The target is a DUF835 domain-containing protein from Flavobacterium.

Target sequence: MNLFEECIEVLGESARVLDKTETDIVFKKFENSVPITWYGRIDWENLNDFEEIQNSKEILNHIRAEDKCLVLWNDMSLPVIETTVASFLENIDDVLEVSFDTWLVVNSKNVIIEFFHDRLIKLVKTNYGLLG

Starting minibinder: SKRRERAIEYLERAKEIIKKVPSEELKRELFKKFKSALDPQLQDDTESEEELEKKNDEYIEELEEIVKEILQ

The two are predicted to dock like this:
Amino acid sequence: MNLFEECIEVLGESARVLDKTETDIVFKKFENSVPITWYGRIDWENLNDFEEIQNSKEILNHIRAEDKCLVLWNDMSLPVIETTVASFLENIDDVLEVSFDTWLVVNSKNVIIEFFHDRLIKLVKTNYGLLG
Amino acid sequence: SKRRERAIEYLERAKEIIKKVPSEELKRELFKKFKSALDPQLQDDTESEEELEKKNDEYIEELEEIVKEILQ
Repeated sequence: MNLFEECIEVLGESARVLDKTETDIVFKKFENSVPITWYGRIDWENLNDFEEIQNSKEILNHIRAEDKCLVLWNDMSLPVIETTVASFLENIDDVLEVSFDTWLVVNSKNVIIEFFHDRLIKLVKTNYGLLG
Repeated sequence: SKRRERAIEYLERAKEIIKKVPSEELKRELFKKFKSALDPQLQDDTESEEELEKKNDEYIEELEEIVKEILQ
């Protein structure tokens, strides 16, 4: 069982795996919402306003545990999943192990959070409801 | 995990190698290809750390040769 399958098993009923069409739409909207470097990171140097988060629980200063979120793994072969912020945080190690880099998109709050392999967590508030 | 941390080190080495390529489009293509070769999805416990590192060193050497050809 691969890391993705292990992650989905851990999340259980709290996770919905988006199909290919849904996944492609989400990534297209994501890529149109923030600049992405050639090495796959949000290009933070070209964003006017973002916040660095010191630990994962601090995201609750910006979003709520009951909010729906989309998990985007920076891996073209993986689908997007939908879950709750609570479920994401409860299982964060299993979620983040699936890929080197992961984004959390919370459309209800217009928030994108990047969990990059350098262990930095950065958050941007978008001006667009177009992420979902 | 220790394998994940080692893979990240290889990824950063690849980034430094590819950074020299003048085409942004080509940088994206090279990095994406290299990153997929390091796939963290692998659950094959039969590969030793030595075997994995040999494979990753070969990927780095190949990448260096490709970039060298591009830059000449």

All structures and binding effects described here come from computation, not experiment.

## Candidate 1

The binder with E to Q at position 5, E to F at 24 and Q to S at 41 should bind less avidly than the current lead, which is the starting design. Neutralizing E5 in helix 1 removes a salt bridge to target R119, a plausible cost. In helix 2, F24 gains packing on target T37 and W38, and S41 trades a hydrogen bond to the target's F4 backbone for one to L3.

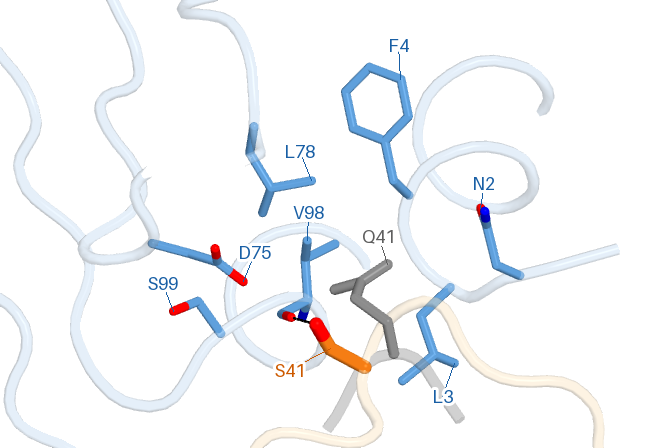
Q to S at position 41 near target L3, F4 and V98, with the old side chain gray, the new one orange and target residues blue. Throughout, dashed lines are the polar contacts of just the one model drawn; the description keeps to bonds found in a majority of the models.

## Candidate 2

I to A at position 8, E to N at 12 and K to A at 15, when placed in the current lead, are predicted to weaken binding sharply. A8 still touches target F100 and H117, and N12 keeps the hydrogen bond to H117, but A15 hardly reaches the W38–Y39 loop that lysine lay against. Shortening these helix 1 side chains probably leaves the target's rings poorly covered.

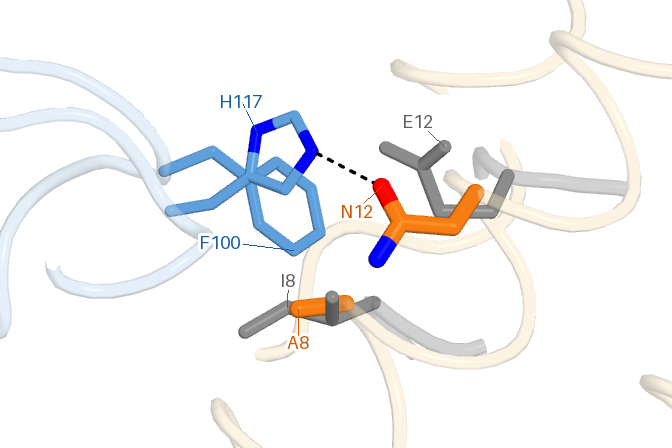
I to A at position 8 and E to N at 12, with target F100 and H117.

## Candidate 3

With E to L at position 12 and Q to E at 41 in place, predicted binding falls. Leucine cannot replace the hydrogen bond from E12 to target H117. E41 contacts target L3 but gives up glutamine's bonds to the F4 and V98 backbone. Either loss could matter.

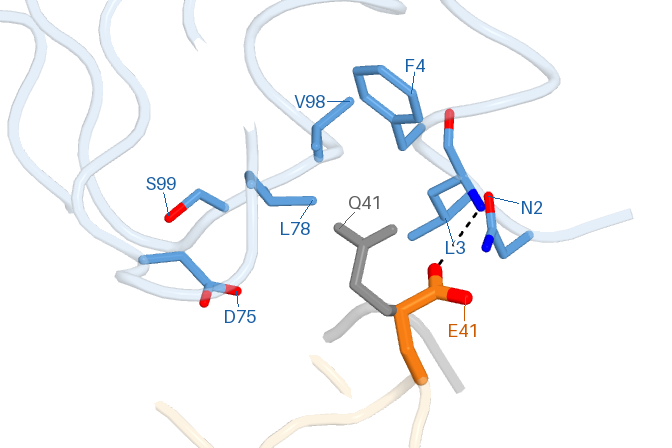
Q to E at position 41, with target L3, F4 and V98.

## Candidate 4

Following K to W at position 15, K to V at 27 and P to W at 40, the complex shows severely impaired predicted binding. No reliable binding mode emerges, so the new contacts are unknown. Both lysines rested on target W38 and the proline on F100, where tryptophans may be too bulky.

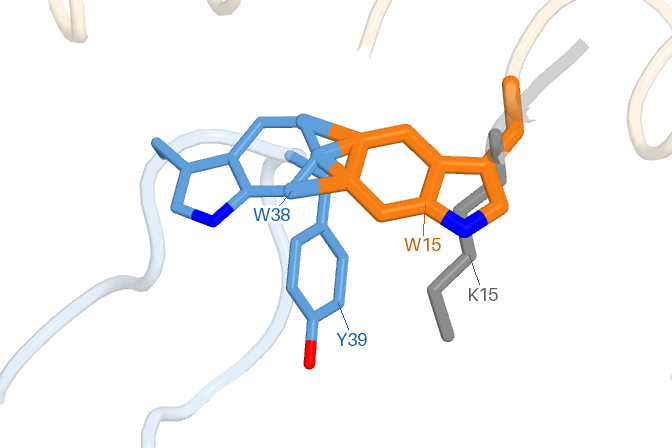
K to W at position 15, with target W38 and Y39.

## Candidate 5

The binder with K to R at position 19, K to F at 27 and F to M at 31 should bind far less avidly than the current lead. All three original residues help enclose target W38. The variant's placement is too uncertain to show which substitution disturbs that pocket.

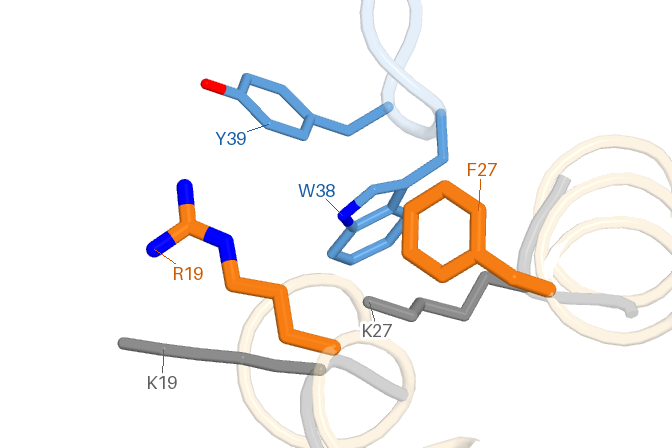
K to R at position 19 and K to F at 27, overlaid on the earlier pose near target W38 and Y39.

## Candidate 6

R to K at position 4, I to F at 18 and Q to E at 41, when placed in the current lead, shift predicted binding very unfavorably. R4 hydrogen-bonds to the backbone of target L96, S99 and F100; lysine, with its smaller charged group, keeps only the first two. F18 still meets target W38, but binder K19 loses that contact, perhaps through crowding. E41 makes new contacts around target N2–F4, without rescuing the combination.

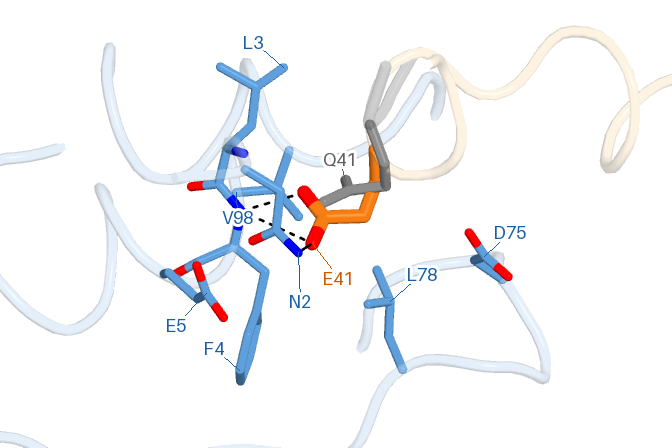
Q to E at position 41, with target N2, L3, F4 and L78.

## Candidate 7

With S to T at position 1 and K to M at 35 in place, predicted binding stays about level, and neither is kept. Position 1 only grazes target E97 either way. M35 packs against target N74 and F100 but forfeits lysine's backbone hydrogen bond to N74 and salt bridge to D101. Nonpolar packing may offset those losses.

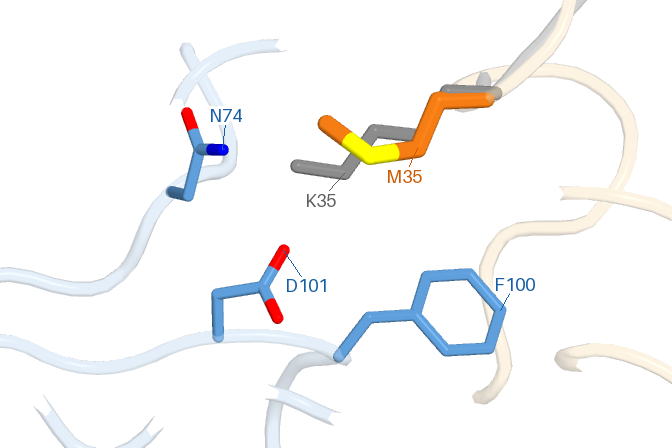
K to M at position 35, with target N74, F100 and D101.

## Candidate 8

Following R to P at position 4, R to V at 28 and F to V at 31, the modelled complex shows greatly impaired binding, with no dependable structure. Neither replacement can reproduce arginine's side-chain hydrogen bonds to the target backbone, around S99 for R4 and at I36 for R28. Proline also tends to disrupt helices, and valine offers target W38 and Y39 less surface than phenylalanine.

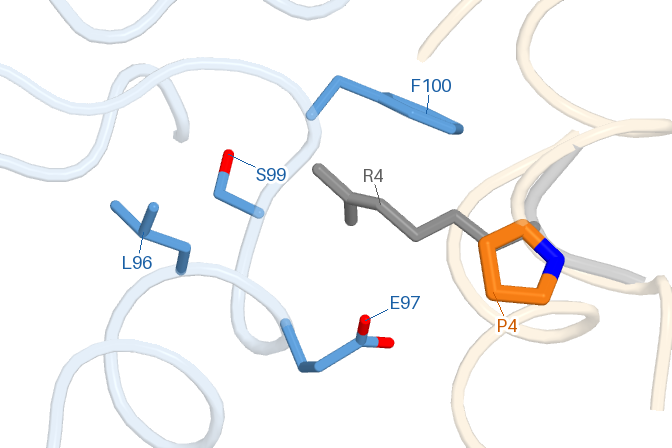
R to P at position 4, overlaid on the earlier pose near target L96, S99 and F100.

## Candidate 9

The binder with K to A at position 19, F to M at 31 and K to R at 35 should bind more avidly than the current lead, and replaces it. A19 still touches target W38, and flexible M31 preserves packing on W38 and Y39. R35 keeps the salt bridge to target D101, while its backbone hydrogen bond moves from N74 to Y39. Binder S36 also gains a bond to target D75. Credit cannot be divided, but M31 alone seems unlikely to explain candidate 5.

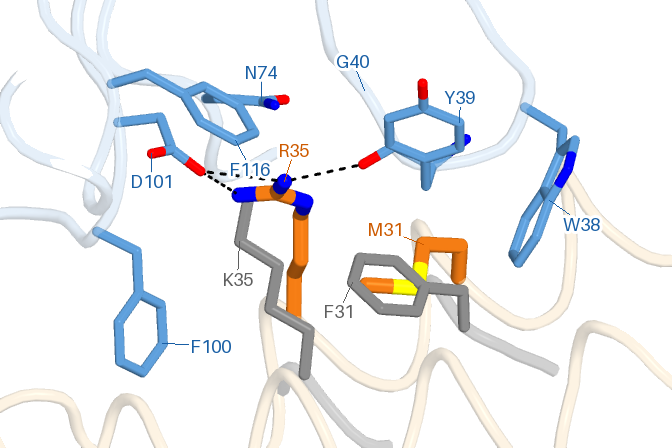
K to R at position 35 and F to M at 31, with target W38, Y39, N74 and D101.

## Candidate 10

M to Q at position 31 and R to K at 35, when placed in the current lead, are expected to weaken binding drastically. The new contacts cannot be read with confidence. Since the starting design accommodates K35, suspicion falls on Q31, which puts a polar amide where nonpolar side chains met target W38 and Y39.

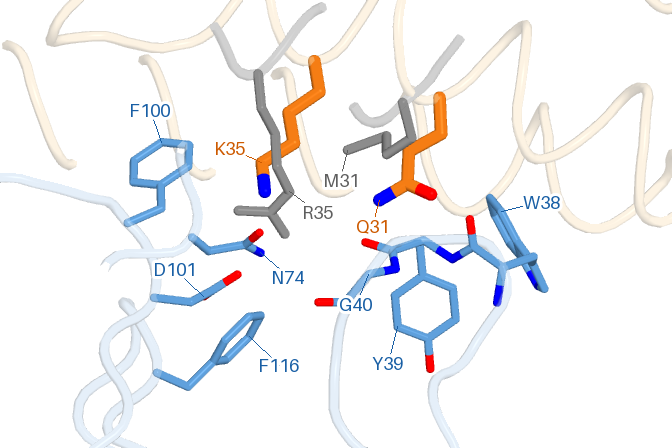
R to K at position 35 and M to Q at 31, with target W38, Y39 and D101.

## Candidate 11

With K to R at position 15 and L to F at 38 in place, computed binding is essentially level, so the lead stands. R15 lies against target W38 and Y39 as lysine did. Binder F38, although larger than leucine, largely loses contact with target F100. A gain and a loss could be cancelling.

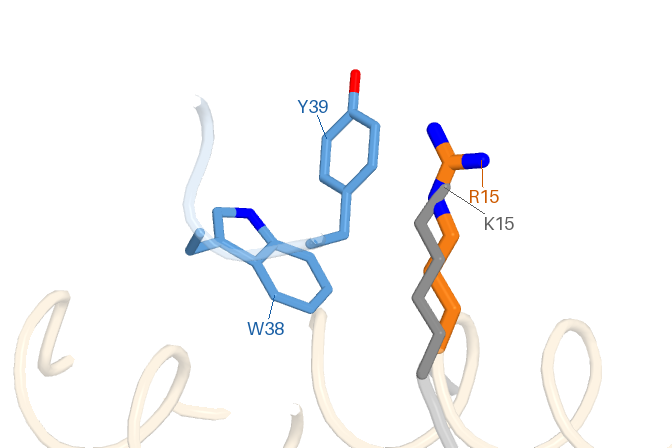
K to R at position 15, with target W38 and Y39.

## Candidate 12

Following E to V at position 5 and L to G at 38, the complex shows heavily impaired predicted binding. The salt bridge to target R119 disappears, as does binder E12's bond to target H117. Glycine leaves almost nothing against target F100. Because F38 also lost that packing with little overall change, helix destabilization by glycine or the missing polar bonds may matter more.

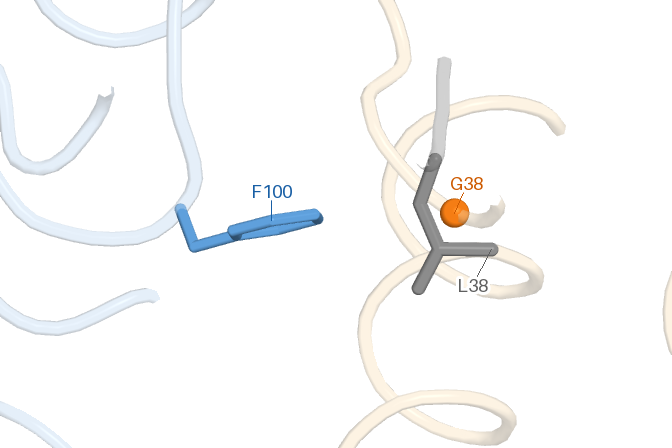
L to G at position 38, with target F100.

## Candidate 13

The binder with E to I at position 24 and R to M at 28 should bind less avidly than the current lead. Both new residues pack on target W38, but methionine cannot donate R28's hydrogen bonds to the backbone of target I36 and T37. This loop appears to need polar anchoring as well as nonpolar cover.

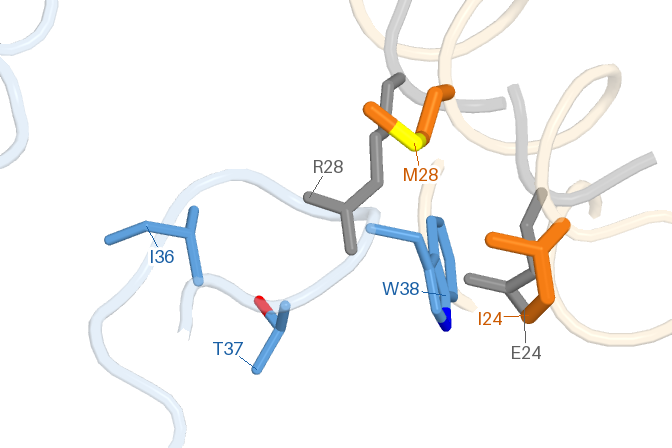
R to M at position 28 and E to I at 24, with target I36, T37 and W38.

## Candidate 14

K to R at position 15 and Q to R at 43, when placed in the current lead, shift predicted binding favorably, and both are carried forward. R15 keeps its packing and now hydrogen-bonds to target Y39. Q43 rested on target N2 and L3; the longer, positive R43 forms a salt bridge with D75, bonds to S77 and packs on L78, while its main chain pairs with L3. Either arginine could contribute.

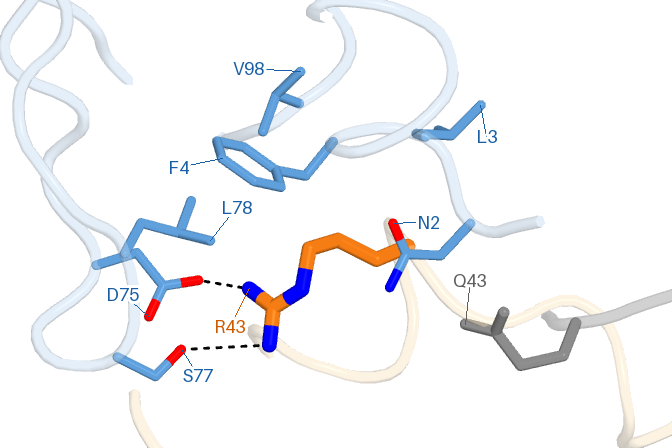
Q to R at position 43, with the old binder overlaid on the new pose near target L3, D75, S77 and L78.

## Candidate 15

With D to M at position 39 and K to E at 68 in place, predicted binding barely moves, and the lead is retained. M39 removes a negative charge beside target D75 and adds packing on S99 and F100. However, binder R35 loses its bonds to target N74 and D101, possibly cancelling the benefit. Position 68, in helix 3, makes no lasting target contact.

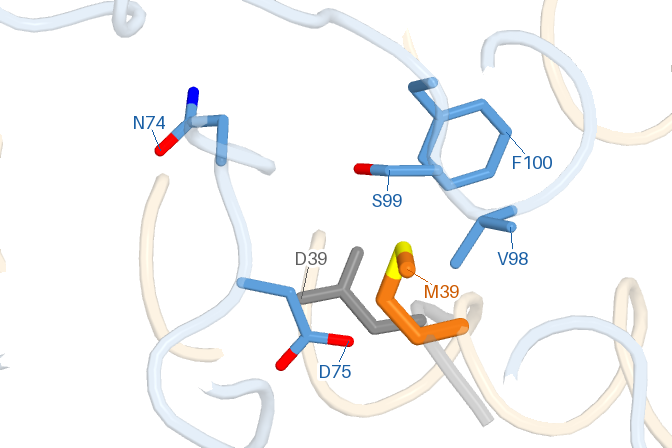
D to M at position 39, with target D75, S99 and F100.

## Candidate 16

Following K to R at position 27, D to M at 39 and R to N at 43, modelled binding is about unchanged, and none is adopted. R27 packs on target W38 like lysine, and M39 again reaches S99 and F100. N43 gives up target D75, S77 and L78 for N2 and the L3 backbone, suggesting that R43's salt bridge is replaceable here.

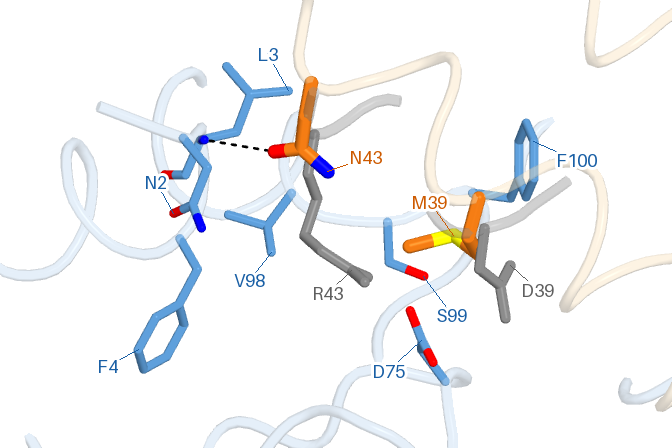
R to N at position 43 and D to M at 39, with target N2, L3, D75 and F100.

## Candidate 17

The binder with A to F at position 7, L to R at 11 and L to H at 42 should bind much less avidly than the current lead. All three original residues pack on target F100. F7 and R11 still do, but H42 turns to hydrogen-bond with target D75 and S77. The binder shifts, losing its bonds to target H117 and R119. Added bulk and charge around F100 probably force the move.

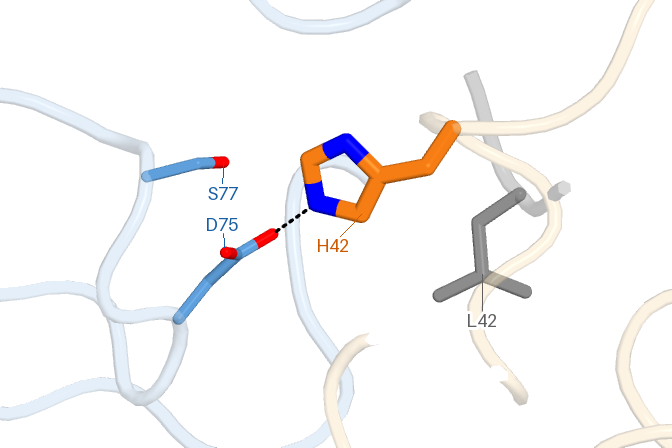
L to H at position 42, with the old binder overlaid on the new pose near target D75 and S77.

## Candidate 18

K to R at position 32 and D to M at 39, when placed in the current lead, leave predicted binding roughly where it was, and are not kept. R32 rests on target M76 just as lysine did. M39 repeats the trade seen in candidate 15: more packing, but binder R35 loses its salt bridge to target D101.

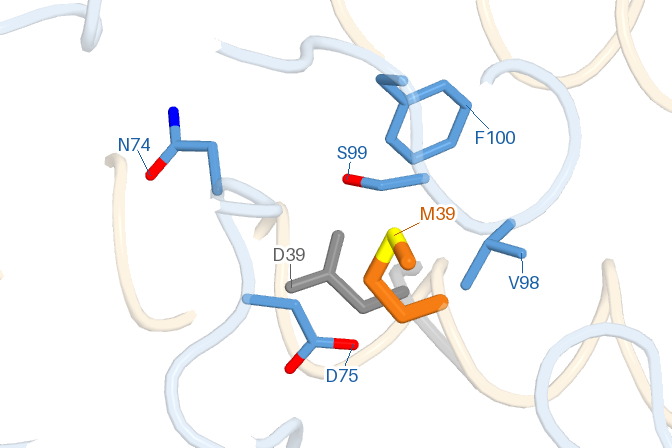
D to M at position 39, with target N74, D75, S99 and F100.

## Candidate 19

With A to G at position 14, Q to L at 41 and R to N at 43 in place, expected binding stays near level, and the lead holds. Positions 14 and 41 have no persistent target contact before or after. N43 bonds to the backbone of target L3 and F4, perhaps making up for the lost D75 salt bridge. Binder R15 also loses its bond to target Y39 without evident cost.

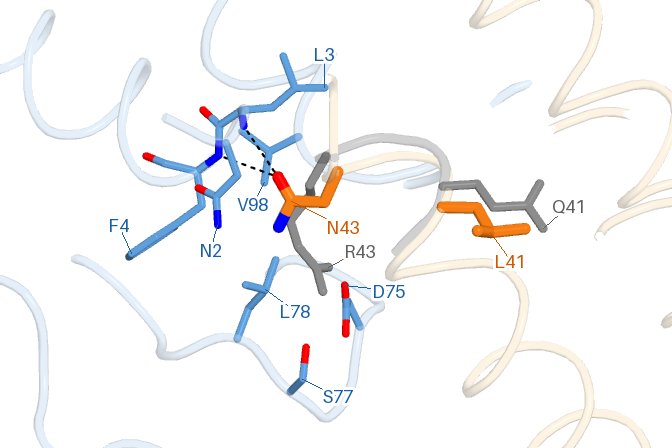
R to N at position 43 and Q to L at 41, with target L3, F4, D75 and S77.

## What the predictions favor

The best design is candidate 14, which carries R15, A19, M31, R35 and R43. It is predicted to bind far better than the starting design, through a confidently modelled interface.

Final sequence: SKRRERAIEYLERAREIIAKVPSEELKRELMKKFRSALDPQLRDDTESEEELEKKNDEYIEELEEIVKEILQ

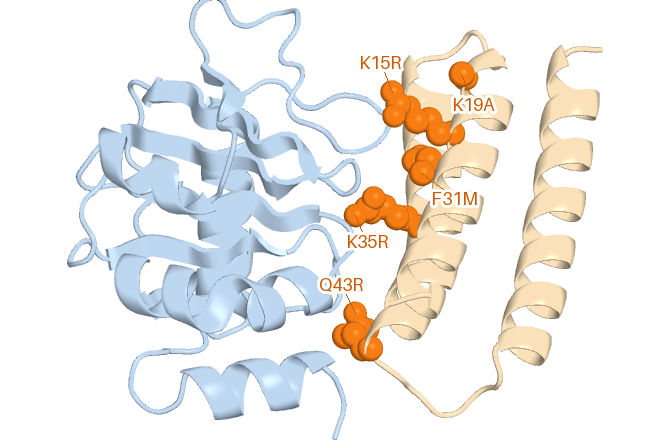
The final complex, with the target pale blue, the binder pale orange and side chains that differ from the start as orange spheres.

The predictions favor close cover of two aromatic patches on the target, though every position is judged from combined substitutions. Around W38 and Y39, they favor a long K or R at binder positions 15 and 27, nonpolar I18, and M or F at 31. Around F100, they favor compact aliphatic residues: A7, I8, L11, L38 and L42.

Polar anchors surround these patches. Binder R4 and R28 bond to exposed target backbone, E5 pairs with target R119, and E12 bonds to H117. The best design sets R35 against target D101 and R43 against D75, although M35 and N43 appear tolerated.

The models argue against removing the anchors at 4, 5, 12 and 28, crowding either patch, or putting a polar residue at 31, proline at 4 or glycine at 38. Extra nonpolar contact at 24 or 39 brings no predicted gain in the combinations tried.